How does an antibody hold a surface that is aromatic and greasy in the middle, positively charged along one side and polar along another? Greasy side chains suit the middle but waste the charge, while charged ones suit the rim but pay to be buried in the middle. Each loop has to match the patch it meets.

The target is an alcohol dehydrogenase from Actinomycetota, and the sequence shown may be only one domain of it. The binder is an antibody Fv, with one heavy and one light variable domain. Structures and outcomes here are all computed, not measured: each effect comes from comparing the interface scores that a structure prediction model gives before and after a change. Residues are numbered sequentially along each chain as shown.

Target sequence: MRSDQRLCTRNGCREEARVALTFQYANSVIWVDHLSDERRPQVYEFCEIHWNRFAPPTGWTLEDRRRTVVLPFVHRLAG

Starting binder, the first baseline: VH: EVQLVESGGGLVQPGGSLRLSCAASGYTFTDHLIHWVRQAPGKGLEWVGMIRPSDSYTRFNPNFKDRFTISADTSKNTAYLQMNSLRAEDTAVYYCATRQGRIFSLTYWGQGTLVTVSS VL: DIQMTQSPSSLSASVGDRVTITCKSSQSVLFEAKQINLLAWYQQKPGKAPKLLIYWGSKLQSGVPSRFSGSGSGTDFTLTISSLQPEDFATYYCQQTNRFPGTFGQGTKVEIK

Predicted structure:
């Protein structure tokens, strides 16, 4: 058993969290970030499995902010 | 008080075009999505598409792709549904509605505007 | 697309009756990130726009009478009117917004005897 592990937000999931999701309700955008130093109450943290299955609800888009500006082509994810 | 008022409906011949307007008031226009939903006479509700007014991101029911477009003018607090190549089966009442993001549902609706496609 | 199937297509009931309407989706409408069901119920009276009654499957919209309630999860949902009133004559629609496109059920017409 892995105590003190930072677990996926999905109910009942025992996988390690990998990705942070923040809902920006006014613009219907989900920000995708690396995990912060501390878990925050308004931020959902998904494991690789649940992140790979995630789709935004109708009318929402993902904005993946984990990529650096040094990449010449950064594509905005669509829902 | 949130209000949505559709206009621009009327009689049009098959193959014609029509632009509907949805004038919004009582809230910050860029804070909510605008959806278009239609209802053919005696039939159920059918989702047409949506726009995010803040950046003009749009999505459409695949049944309407290429014939309909949606735009918004934030200076007029108005969204538009441009309908081209109209067919008899497009005859319906067209509603606009807001979607409040936290609720994820169509919270306020306009009264609808009737589009009749007939020769 | 997620198919939304309502039952019954129509019903007749007397004032004071308890009325239930079901809505079944072909796929789960649970938005797992927030653990809420993205299912709404609307009431539509003849010649009028739909009115939101229930969101998140079970939450009552402001201004809606408490005789309306929603229950269910995942794929099976129920709208209940605990004591039918004359003003409840209408057609009721469910809608999911968990997956594009946001689809409506075909509707249930409620007639007052």
């Amino acid at each position: 058993m892995r105590s003190d592990q930072r677990l996926c937000t999905r109910n009942g999931c025992r996988e390690e969290a990998r990705v942070a999701l923040t809902f920006q309700y006014a613009n219907s955008v989900i920000w995708v970030d690396h995990l912060s130093d501390e878990r925050r109450p308004q931020v959902y943290e998904f494991c690789e499995i649940h992140w790979n299955r995630f789709a935004p609800p109708t009318g929402w888009t993902l904005e993946d902010r984990r990529r650096t500006v040094v990449l010449p082509f950064v594509h905005r994810l669509a829902g | 008080e949130v209000q949505l008022v559709e206009s621009g409906g009327g009689l049009v011949q098959p193959g014609g075009s029509l632009r509907l307007s949805c004038a919004a008031s009582g809230y910050t226009f860029t804070d909510h999505l605008i959806h278009w939903v239609r209802q053919a006479p005696g039939k159920g509700l059918e989702w047409v598409g949506m726009i995010r007014p803040s950046d003009s991101y749009t999505r459409f029911n695949p049944n309407f792709k290429d014939r309909f477009t949606i735009s918004a003018d934030t200076s007029k607090n108005t969204a538009y549904l441009q309908m081209n190549s109209l067919r008899a089966e497009d005859t319906a009442v067209y509603y606009c509605a807001t979607r409040q993001g936290r609720i994820f549902s169509l919270t306020y609706w306009g009264q609808g505007t009737l589009v009749t496609v007939s020769s | 697309d997620i198919q939304m199937t309502q039952s019954p297509s129509s019903l007749s009931a007397s004032v004071g009756d308890r009325v239930t309407i079901t809505c079944k989706s072909s796929q789960s409408v649970l938005f797992e990130a927030k653990q809420i069901n993205l299912l709404a119920w609307y009431q539509q009276k003849p010649g009028k726009a739909p009115k939101l009654l229930i969101y998140w499957g079970s939450k009552l919209q402001s201004g809606v009478p408490s005789r309306f309630s929603g229950s269910g999860s995942g794929t099976d949902f129920t709208l209940t009117i605990s004591s039918l009133q004359p003003e409840d004559f209408a057609t009721y629609y469910c809608q999911q917004t968990n997956r594009f496109p946001g689809t409506f059920g075909q509707g249930t017409k409620v007639e007052i005897k």

In the starting model, heavy F104 sits among target Y25, P57 and W60, and light F31 among target F23, F54 and P57. Light E32 pairs with target R10, and heavy R52 reaches target N27, S28 and T61. Each round alters one or two residues of the current baseline, and a change is kept only if the prediction improves.

## Round 1: heavy R99->M with heavy F104->Y

Problem: Both residues sit in the third heavy loop. Do R99->M and F104->Y together make this binder stickier to the target?

Solution: No, the pair is predicted to be less sticky, and the baseline stays. In the baseline, heavy R99 hydrogen-bonds to the backbone of target T58, and heavy F104 packs against target Y25, P57 and W60. The model finds no reliable placement for either new side chain. A likely reason is that methionine cannot replace arginine's hydrogen bond, though the pair hides each change's share.

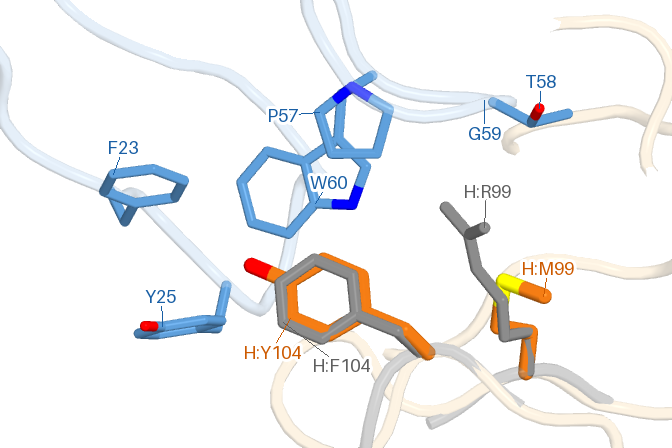
Heavy R99->M and F104->Y near target Y25, T58 and W60, laid onto the earlier pose, with old side chains gray, new ones orange and target residues blue. Dashes in these pictures mark polar contacts in a single prediction; the text follows the consensus of the predictions, so the two can differ.

## Round 2: heavy F104->L

Problem: Now F104 changes alone, from an aromatic ring to a smaller greasy chain. Is the F104->L variant going to bind the target worse?

Solution: Yes, worse, by the model's estimate, so F104 stays. The phenylalanine packs against target Y25, P57 and W60, whereas the leucine has no dependable position. Leucine is greasy too, so what is missed is probably the flat aromatic ring. This time no second change shares the blame.

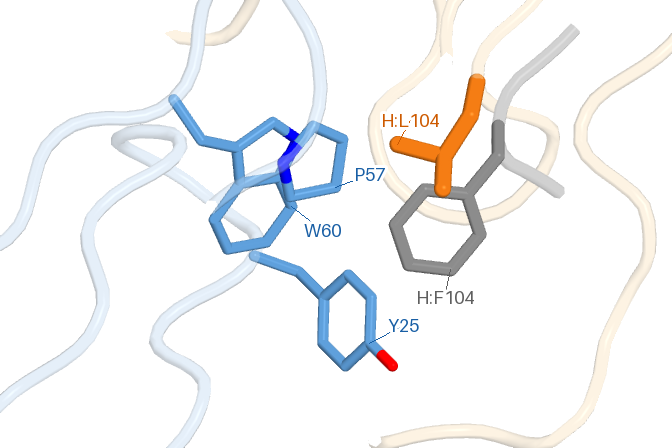
Heavy F104->L beside target Y25, P57 and W60.

## Round 3: heavy H32->R with light K34->F

Problem: H32 is in the first heavy loop and K34 in the first light loop. Good or bad for binding: H32->R plus K34->F?

Solution: Good, according to the prediction, and both changes join the baseline. Light K34 packs on target F23 and Y44 and hydrogen-bonds to Y25 and Y44. Light F34 gives up those bonds and packs on all three rings. At heavy 32, histidine and arginine alike only graze target A26. Heavy R52 also shifts, gaining V29 but losing its bond to the S28 backbone and its packing on T61. An aromatic side chain plausibly suits this aromatic pocket better than a charged one, but the two changes are not separated.

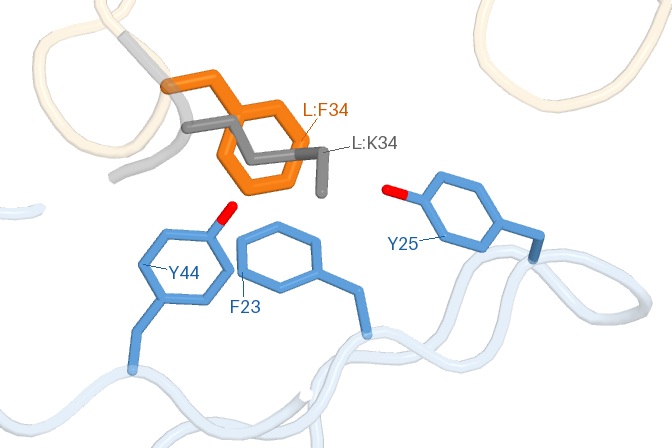
Light K34->F among target F23, Y25 and Y44.

## Round 4: light E32->D with light Q35->E

Problem: Both positions are in the first light loop, near the target's arginines. One change shortens an acid and the other creates one. Should we worry that E32->D and Q35->E might wreck binding?

Solution: No, together they are predicted to enhance it, and both are carried forward. Light E32 has a salt bridge to target R10; D32 keeps that bridge and adds one to R53. Light Q35 has no steady contact, while E35 packs on R10 and N11, forms a salt bridge with R10 and hydrogen-bonds to the N11 backbone. Negative side chains facing positive ones is the natural explanation, with the credit shared.

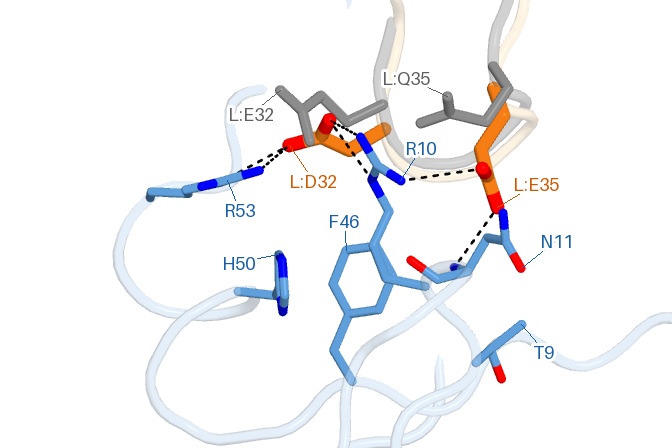
Light E32->D and Q35->E near target R10, N11 and R53.

## Round 5: heavy L33->V with light A33->V

Problem: Two positions numbered 33, one in each chain's first loop, both become valine. Does this pair make the binder stickier?

Solution: No, it is predicted to be about equally sticky, so the baseline stays. Heavy L33 packs on target S28 and G59, and V33 touches that area only lightly. Light A33 packs on F23, while V33 spreads over F23, Y44, F46 and F54. Heavy R99 and F104 gain contact with Y25, but light E35 loses its salt bridge to R10 and its bond to the N11 backbone. Gains and losses may simply offset each other.

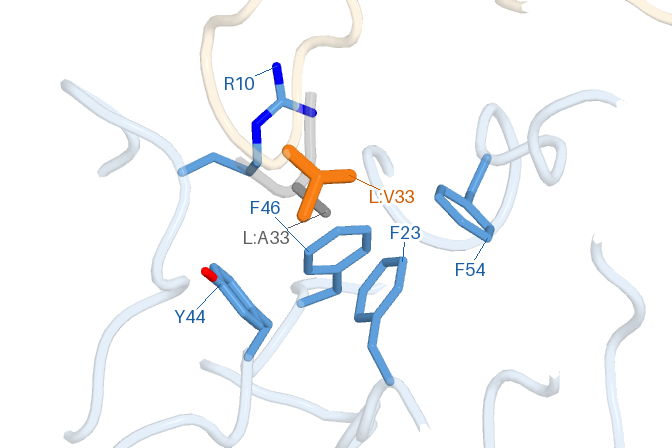
Light A33->V near target F23, Y44, F46 and F54.

## Round 6: heavy R52->H with light L30->D

Problem: R52 lies in the second heavy loop, and L30 in the first light loop. Is the variant with R52->H and L30->D going to bind the target worse?

Solution: Yes, far worse in the model's view, and neither change is kept. Heavy R52 packs on target N27 and hydrogen-bonds to T61. H52 still packs on N27 and bonds to its backbone, but loses T61. Light D30 gains a salt bridge to R10, where L30 only brushed it. The shorter histidine may fail to span both residues, though these contacts alone do not account for so large a drop.

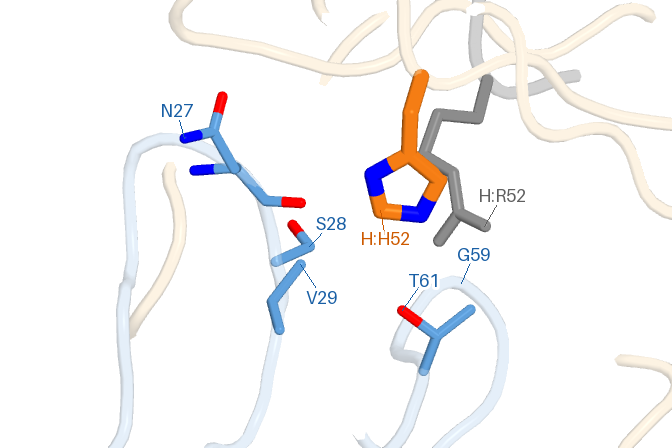
Heavy R52->H near target N27, S28 and T61.

## Round 7: heavy R102->Y with light A33->V

Problem: R102 is in the third heavy loop, and light A33->V returns with this new partner. Good or bad for binding?

Solution: Bad, says the prediction, and the baseline holds. Heavy Y102 still packs on target Y25, as R102 does, and light V33 again covers F23, Y44, F46 and F54. Yet light E35 loses its salt bridge to R10, and heavy R99 loses its packing on W60. The lost charge pairing may outweigh the added greasy contact, but the pair cannot say which change is responsible.

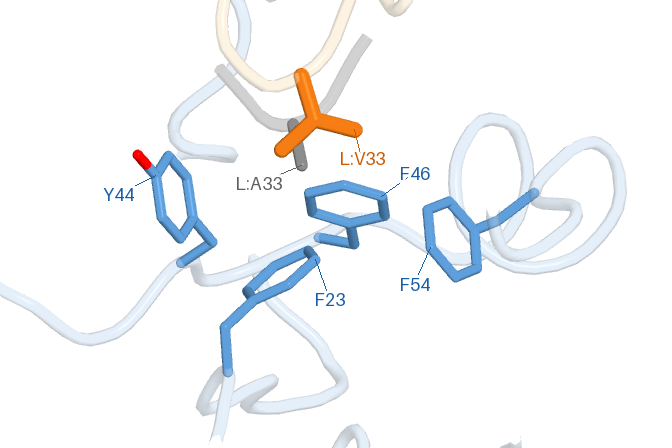
Light A33->V beside target F23, Y44, F46 and F54.

## Round 8: heavy R52->D with light F31->I

Problem: R52->D reverses a charge, and F31->I removes an aromatic ring from the first light loop. Should we worry that this pair might wreck binding?

Solution: Yes, binding is predicted to worsen greatly, so both originals remain. Heavy R52 holds target N27 and T61, and light F31 packs on F23, F54 and P57. The model cannot place either replacement with confidence. Short, negative aspartate is a poor stand-in for long, positive arginine, and isoleucine has no ring to offer; how the damage divides is unknown.

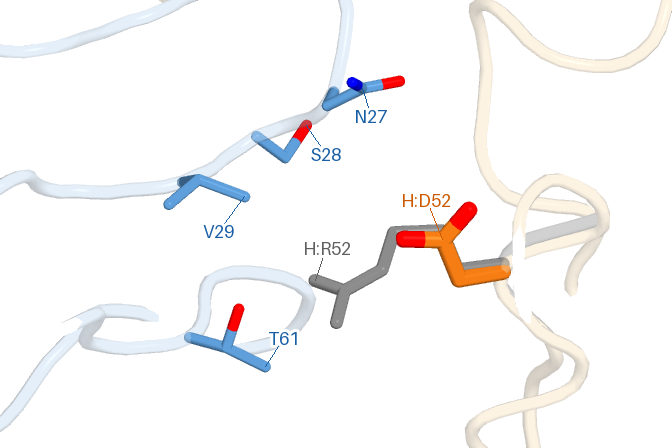
Heavy R52->D near target N27, S28 and T61, laid onto the earlier pose.

## Round 9: heavy R52->K with heavy F104->Y

Problem: Here R52->K keeps the positive charge, and F104->Y keeps the ring but adds a hydroxyl. Do these milder changes make the binder stickier?

Solution: No, the pair is predicted to be far less sticky, and the baseline stands. Heavy R52 packs on target N27 and bonds to T61, and F104 now packs on P57 and W60. Neither new side chain settles into a trustworthy position. Positive charge alone may not be enough at 52, since lysine has fewer hydrogen-bonding groups than arginine, but F104->Y clouds the verdict.

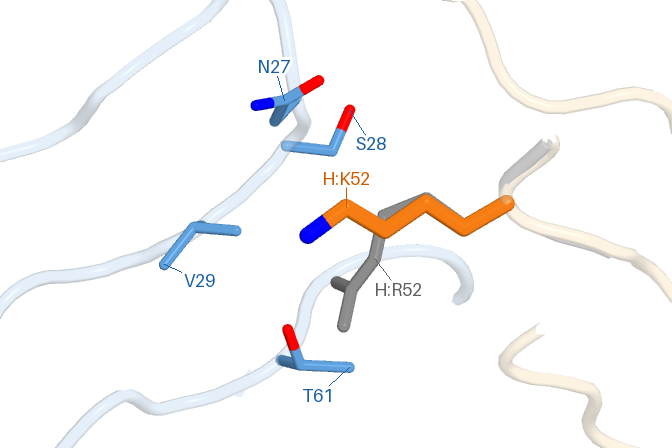
Heavy R52->K near target N27, S28 and T61, laid onto the earlier pose.

## Round 10: heavy L33->V

Problem: Heavy L33->V now comes without its light-chain partner. Is this variant going to bind the target worse?

Solution: No, better, the model suggests, and V33 joins the baseline. L33 packs on target S28 and G59, while V33 makes only light contact with A26, N27, S28 and G59. The gains lie nearby: the backbone of heavy R32 bonds to that of A26, heavy R52 packs on V29, and heavy R99 bonds to the Y25 backbone. Light R99 loses A55. Perhaps the smaller valine lets its neighbors settle closer.

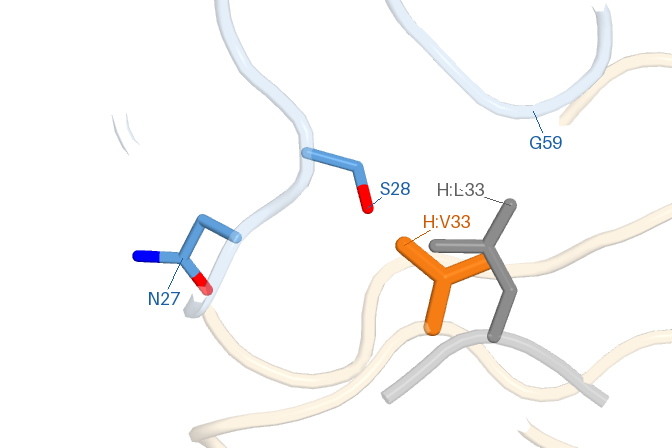
Heavy L33->V near target N27, S28 and G59.

## Round 11: light A33->V with light E35->G

Problem: In the first light loop, A33->V appears beside E35->G, which removes a whole side chain. Good or bad for binding?

Solution: Bad, by prediction, and the baseline is unchanged. V33 again reaches F23, Y44, F46 and F54 on the target. G35 makes no steady contact, so the salt bridge to R10 and the bond to the N11 backbone vanish, and light D32 loses its bridge to R53. Losing negative charge beside two arginines is the likeliest reason.

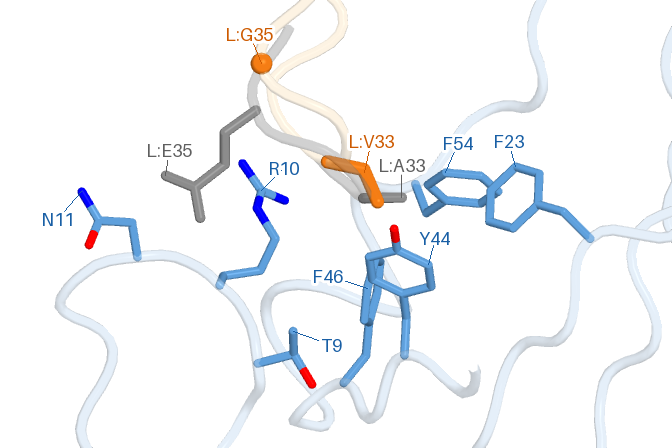
Light A33->V and E35->G near target R10, N11, F23 and F46.

## Round 12: heavy R102->Y with light F100->V

Problem: Heavy R102->Y returns, now with F100->V in the third light loop. Should we worry that the pair might wreck binding?

Solution: Yes, binding is predicted to worsen, and neither change is kept. Heavy Y102 packs on target Y25 just as R102 does. Light V100 packs on T58, which F100 only grazes, and light R99 gains A55 and the R53 backbone. Heavy R99 loses its bond to the Y25 backbone. With more contacts gained than lost, the contacts do not really explain the result.

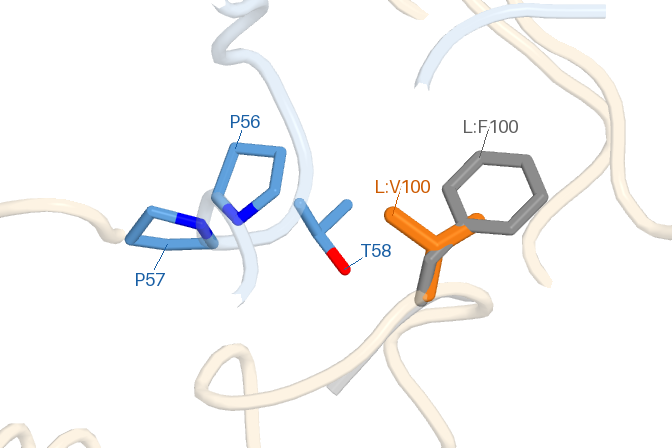
Light F100->V near target P56, P57 and T58.

## Round 13: heavy Y57->W

Problem: Y57, in the second heavy loop, gets a larger ring. Does Y57->W make this binder stickier?

Solution: No, it is predicted to be about equally sticky, so Y57 stays. The tyrosine packs on target T61, and W57 extends to G59, W60, T61 and A78. Heavy R52 and R59 gain bonds to the backbones of S28 and G79. In exchange, heavy R32 loses its backbone bond to A26, W47 its packing on T58, and R52 its packing on V29. The larger surface seems to be paid for elsewhere.

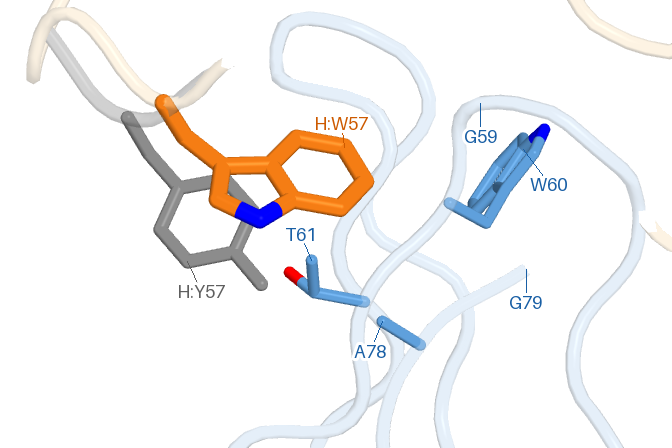
Heavy Y57->W near target W60, T61 and A78.

## Round 14: heavy R102->F

Problem: R102 now changes alone, to a ring with no polar group. Is the R102->F variant going to bind the target worse?

Solution: Yes, far worse, the model predicts, and R102 remains. R102 packs on target Y25, while F102 hardly meets it. Heavy R99 loses its bond to the Y25 backbone, F104 its packing on Y25, and R32 its backbone bond to A26. Light D32 and light R99 pick up some contacts, without rescuing the score. An uncharged, nonpolar ring appears to be a poor substitute for arginine here.

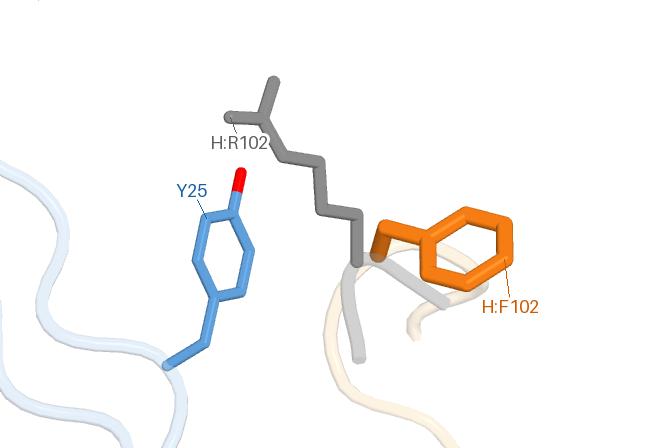
Heavy R102->F beside target Y25.

## Round 15: heavy R99->W with light D32->Y

Problem: Each chain swaps a charged residue for an aromatic one. Good or bad for binding: R99->W plus D32->Y?

Solution: Bad, and by a large margin in the prediction; the baseline stays. Heavy R99 hydrogen-bonds to target S28 and the Y25 backbone, whereas W99 only packs, on T58, G59 and W60. Light D32 bridges R10 and R53, whereas Y32 packs on R10 and H50. The likely cost is the lost hydrogen bonds and salt bridges, though the pair does not reveal which matters more.

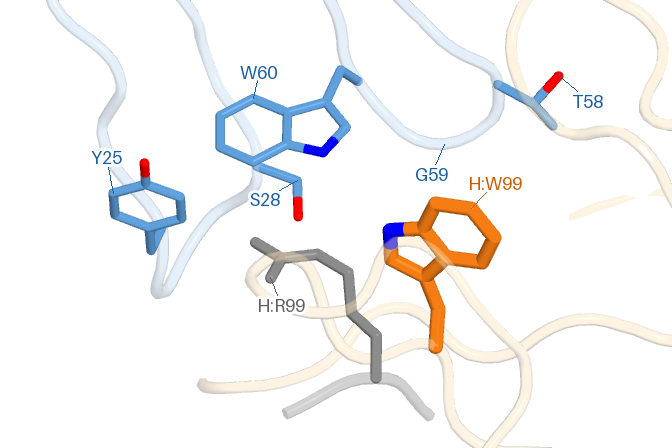
Heavy R99->W near target Y25, S28, T58 and W60.

## Round 16: light F34->Y with light E35->I

Problem: In the first light loop, F34 gains a hydroxyl and E35 loses its charge. Should we worry that this pair might wreck binding?

Solution: Yes, binding is predicted to worsen, and both originals stay. Y34 still packs on target F23 and Y44, and adds packing and a hydrogen bond to Y25. I35 still packs on R10 and N11, but the salt bridge to R10 and the bond to the N11 backbone are gone. Greasy isoleucine cannot pair with arginine's charge, which probably hurts, even if F34->Y may contribute.

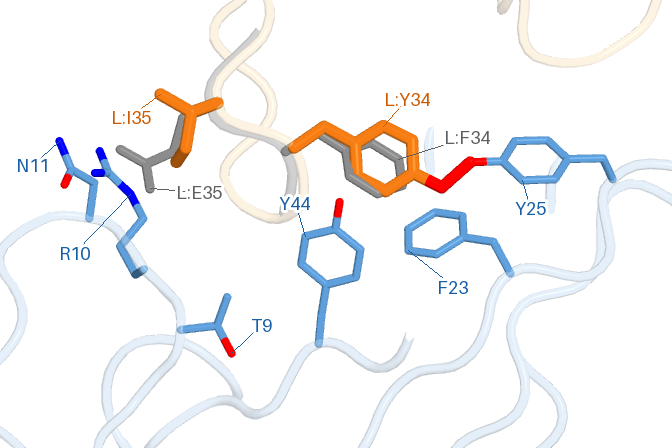
Light F34->Y and E35->I near target R10, N11, Y25 and Y44.

## Round 17: light I36->K with light T97->L

Problem: I36 is in the first light loop and T97 in the third. Do I36->K and T97->L make this binder stickier?

Solution: Yes, stickier, by prediction, and both changes enter the baseline. Position 36 has no steady target contact before or after. At 97, threonine and leucine alike pack on target T58 and share a backbone-to-backbone hydrogen bond with it. The listed contacts therefore do not explain the gain, and the pair leaves the credit open.

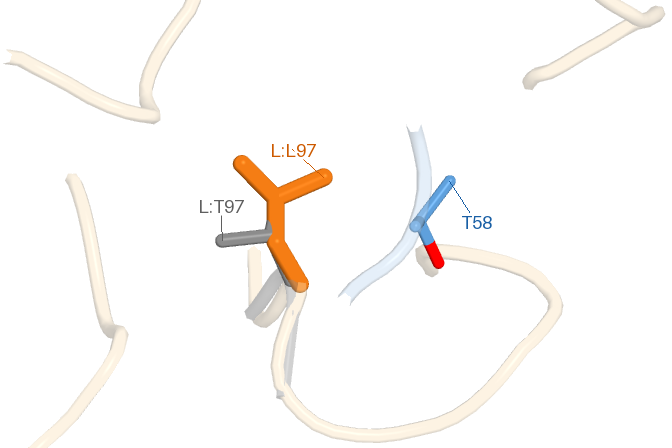
Light T97->L beside target T58.

## The design that emerges

The last baseline is the overall best, predicted to bind far better than the start. It carries heavy H32->R and L33->V, and light E32->D, K34->F, Q35->E, I36->K and T97->L.

Final sequence: VH: EVQLVESGGGLVQPGGSLRLSCAASGYTFTDRVIHWVRQAPGKGLEWVGMIRPSDSYTRFNPNFKDRFTISADTSKNTAYLQMNSLRAEDTAVYYCATRQGRIFSLTYWGQGTLVTVSS VL: DIQMTQSPSSLSASVGDRVTITCKSSQSVLFDAFEKNLLAWYQQKPGKAPKLLIYWGSKLQSGVPSRFSGSGSGTDFTLTISSLQPEDFATYYCQQLNRFPGTFGQGTKVEIK

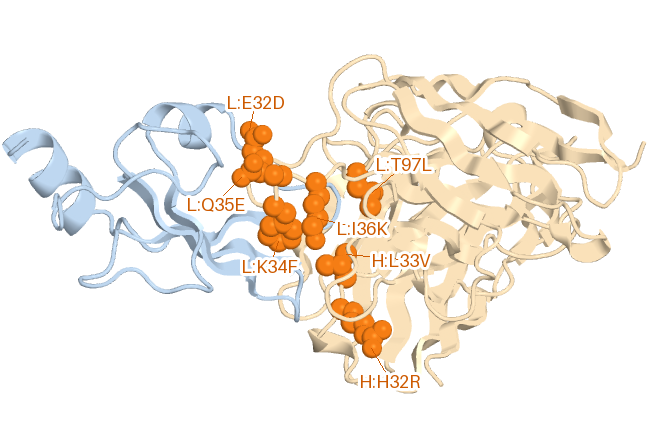
The whole final complex, with the target pale blue, the binder pale orange and the side chains that differ from the start shown as orange spheres.

## What this target wants from a binder

The predictions favor aromatic side chains over the greasy center. Heavy F104 should stay phenylalanine: leucine alone is predicted to be worse, and tyrosine does poorly in both of its pairs. Light F31 and F34 fill similar roles, though their evidence comes only from paired changes.

Facing target R10 and R53, the light chain wants acids at 32 and 35. Every uncharged replacement tried there after round 4 falls in a losing pair. Adding another acid at light 30 is not shown to help.

The heavy chain wants arginine at 52, 99 and 102. Histidine, aspartate and lysine all come with large predicted losses at 52, always in pairs. At 99, methionine and tryptophan also fail in pairs. At 102, phenylalanine fails alone and tyrosine fails in two pairs, so a ring is no replacement there.

Size needs restraint. Valine at heavy 33 is favored on its own, despite its lighter touch. Tryptophan at heavy 57 gains contacts but no predicted benefit, and valine at light 33 never appears in an improving pair. More contact is not automatically better: avoid buying greasy surface at the price of a salt bridge or a well-placed hydrogen bond.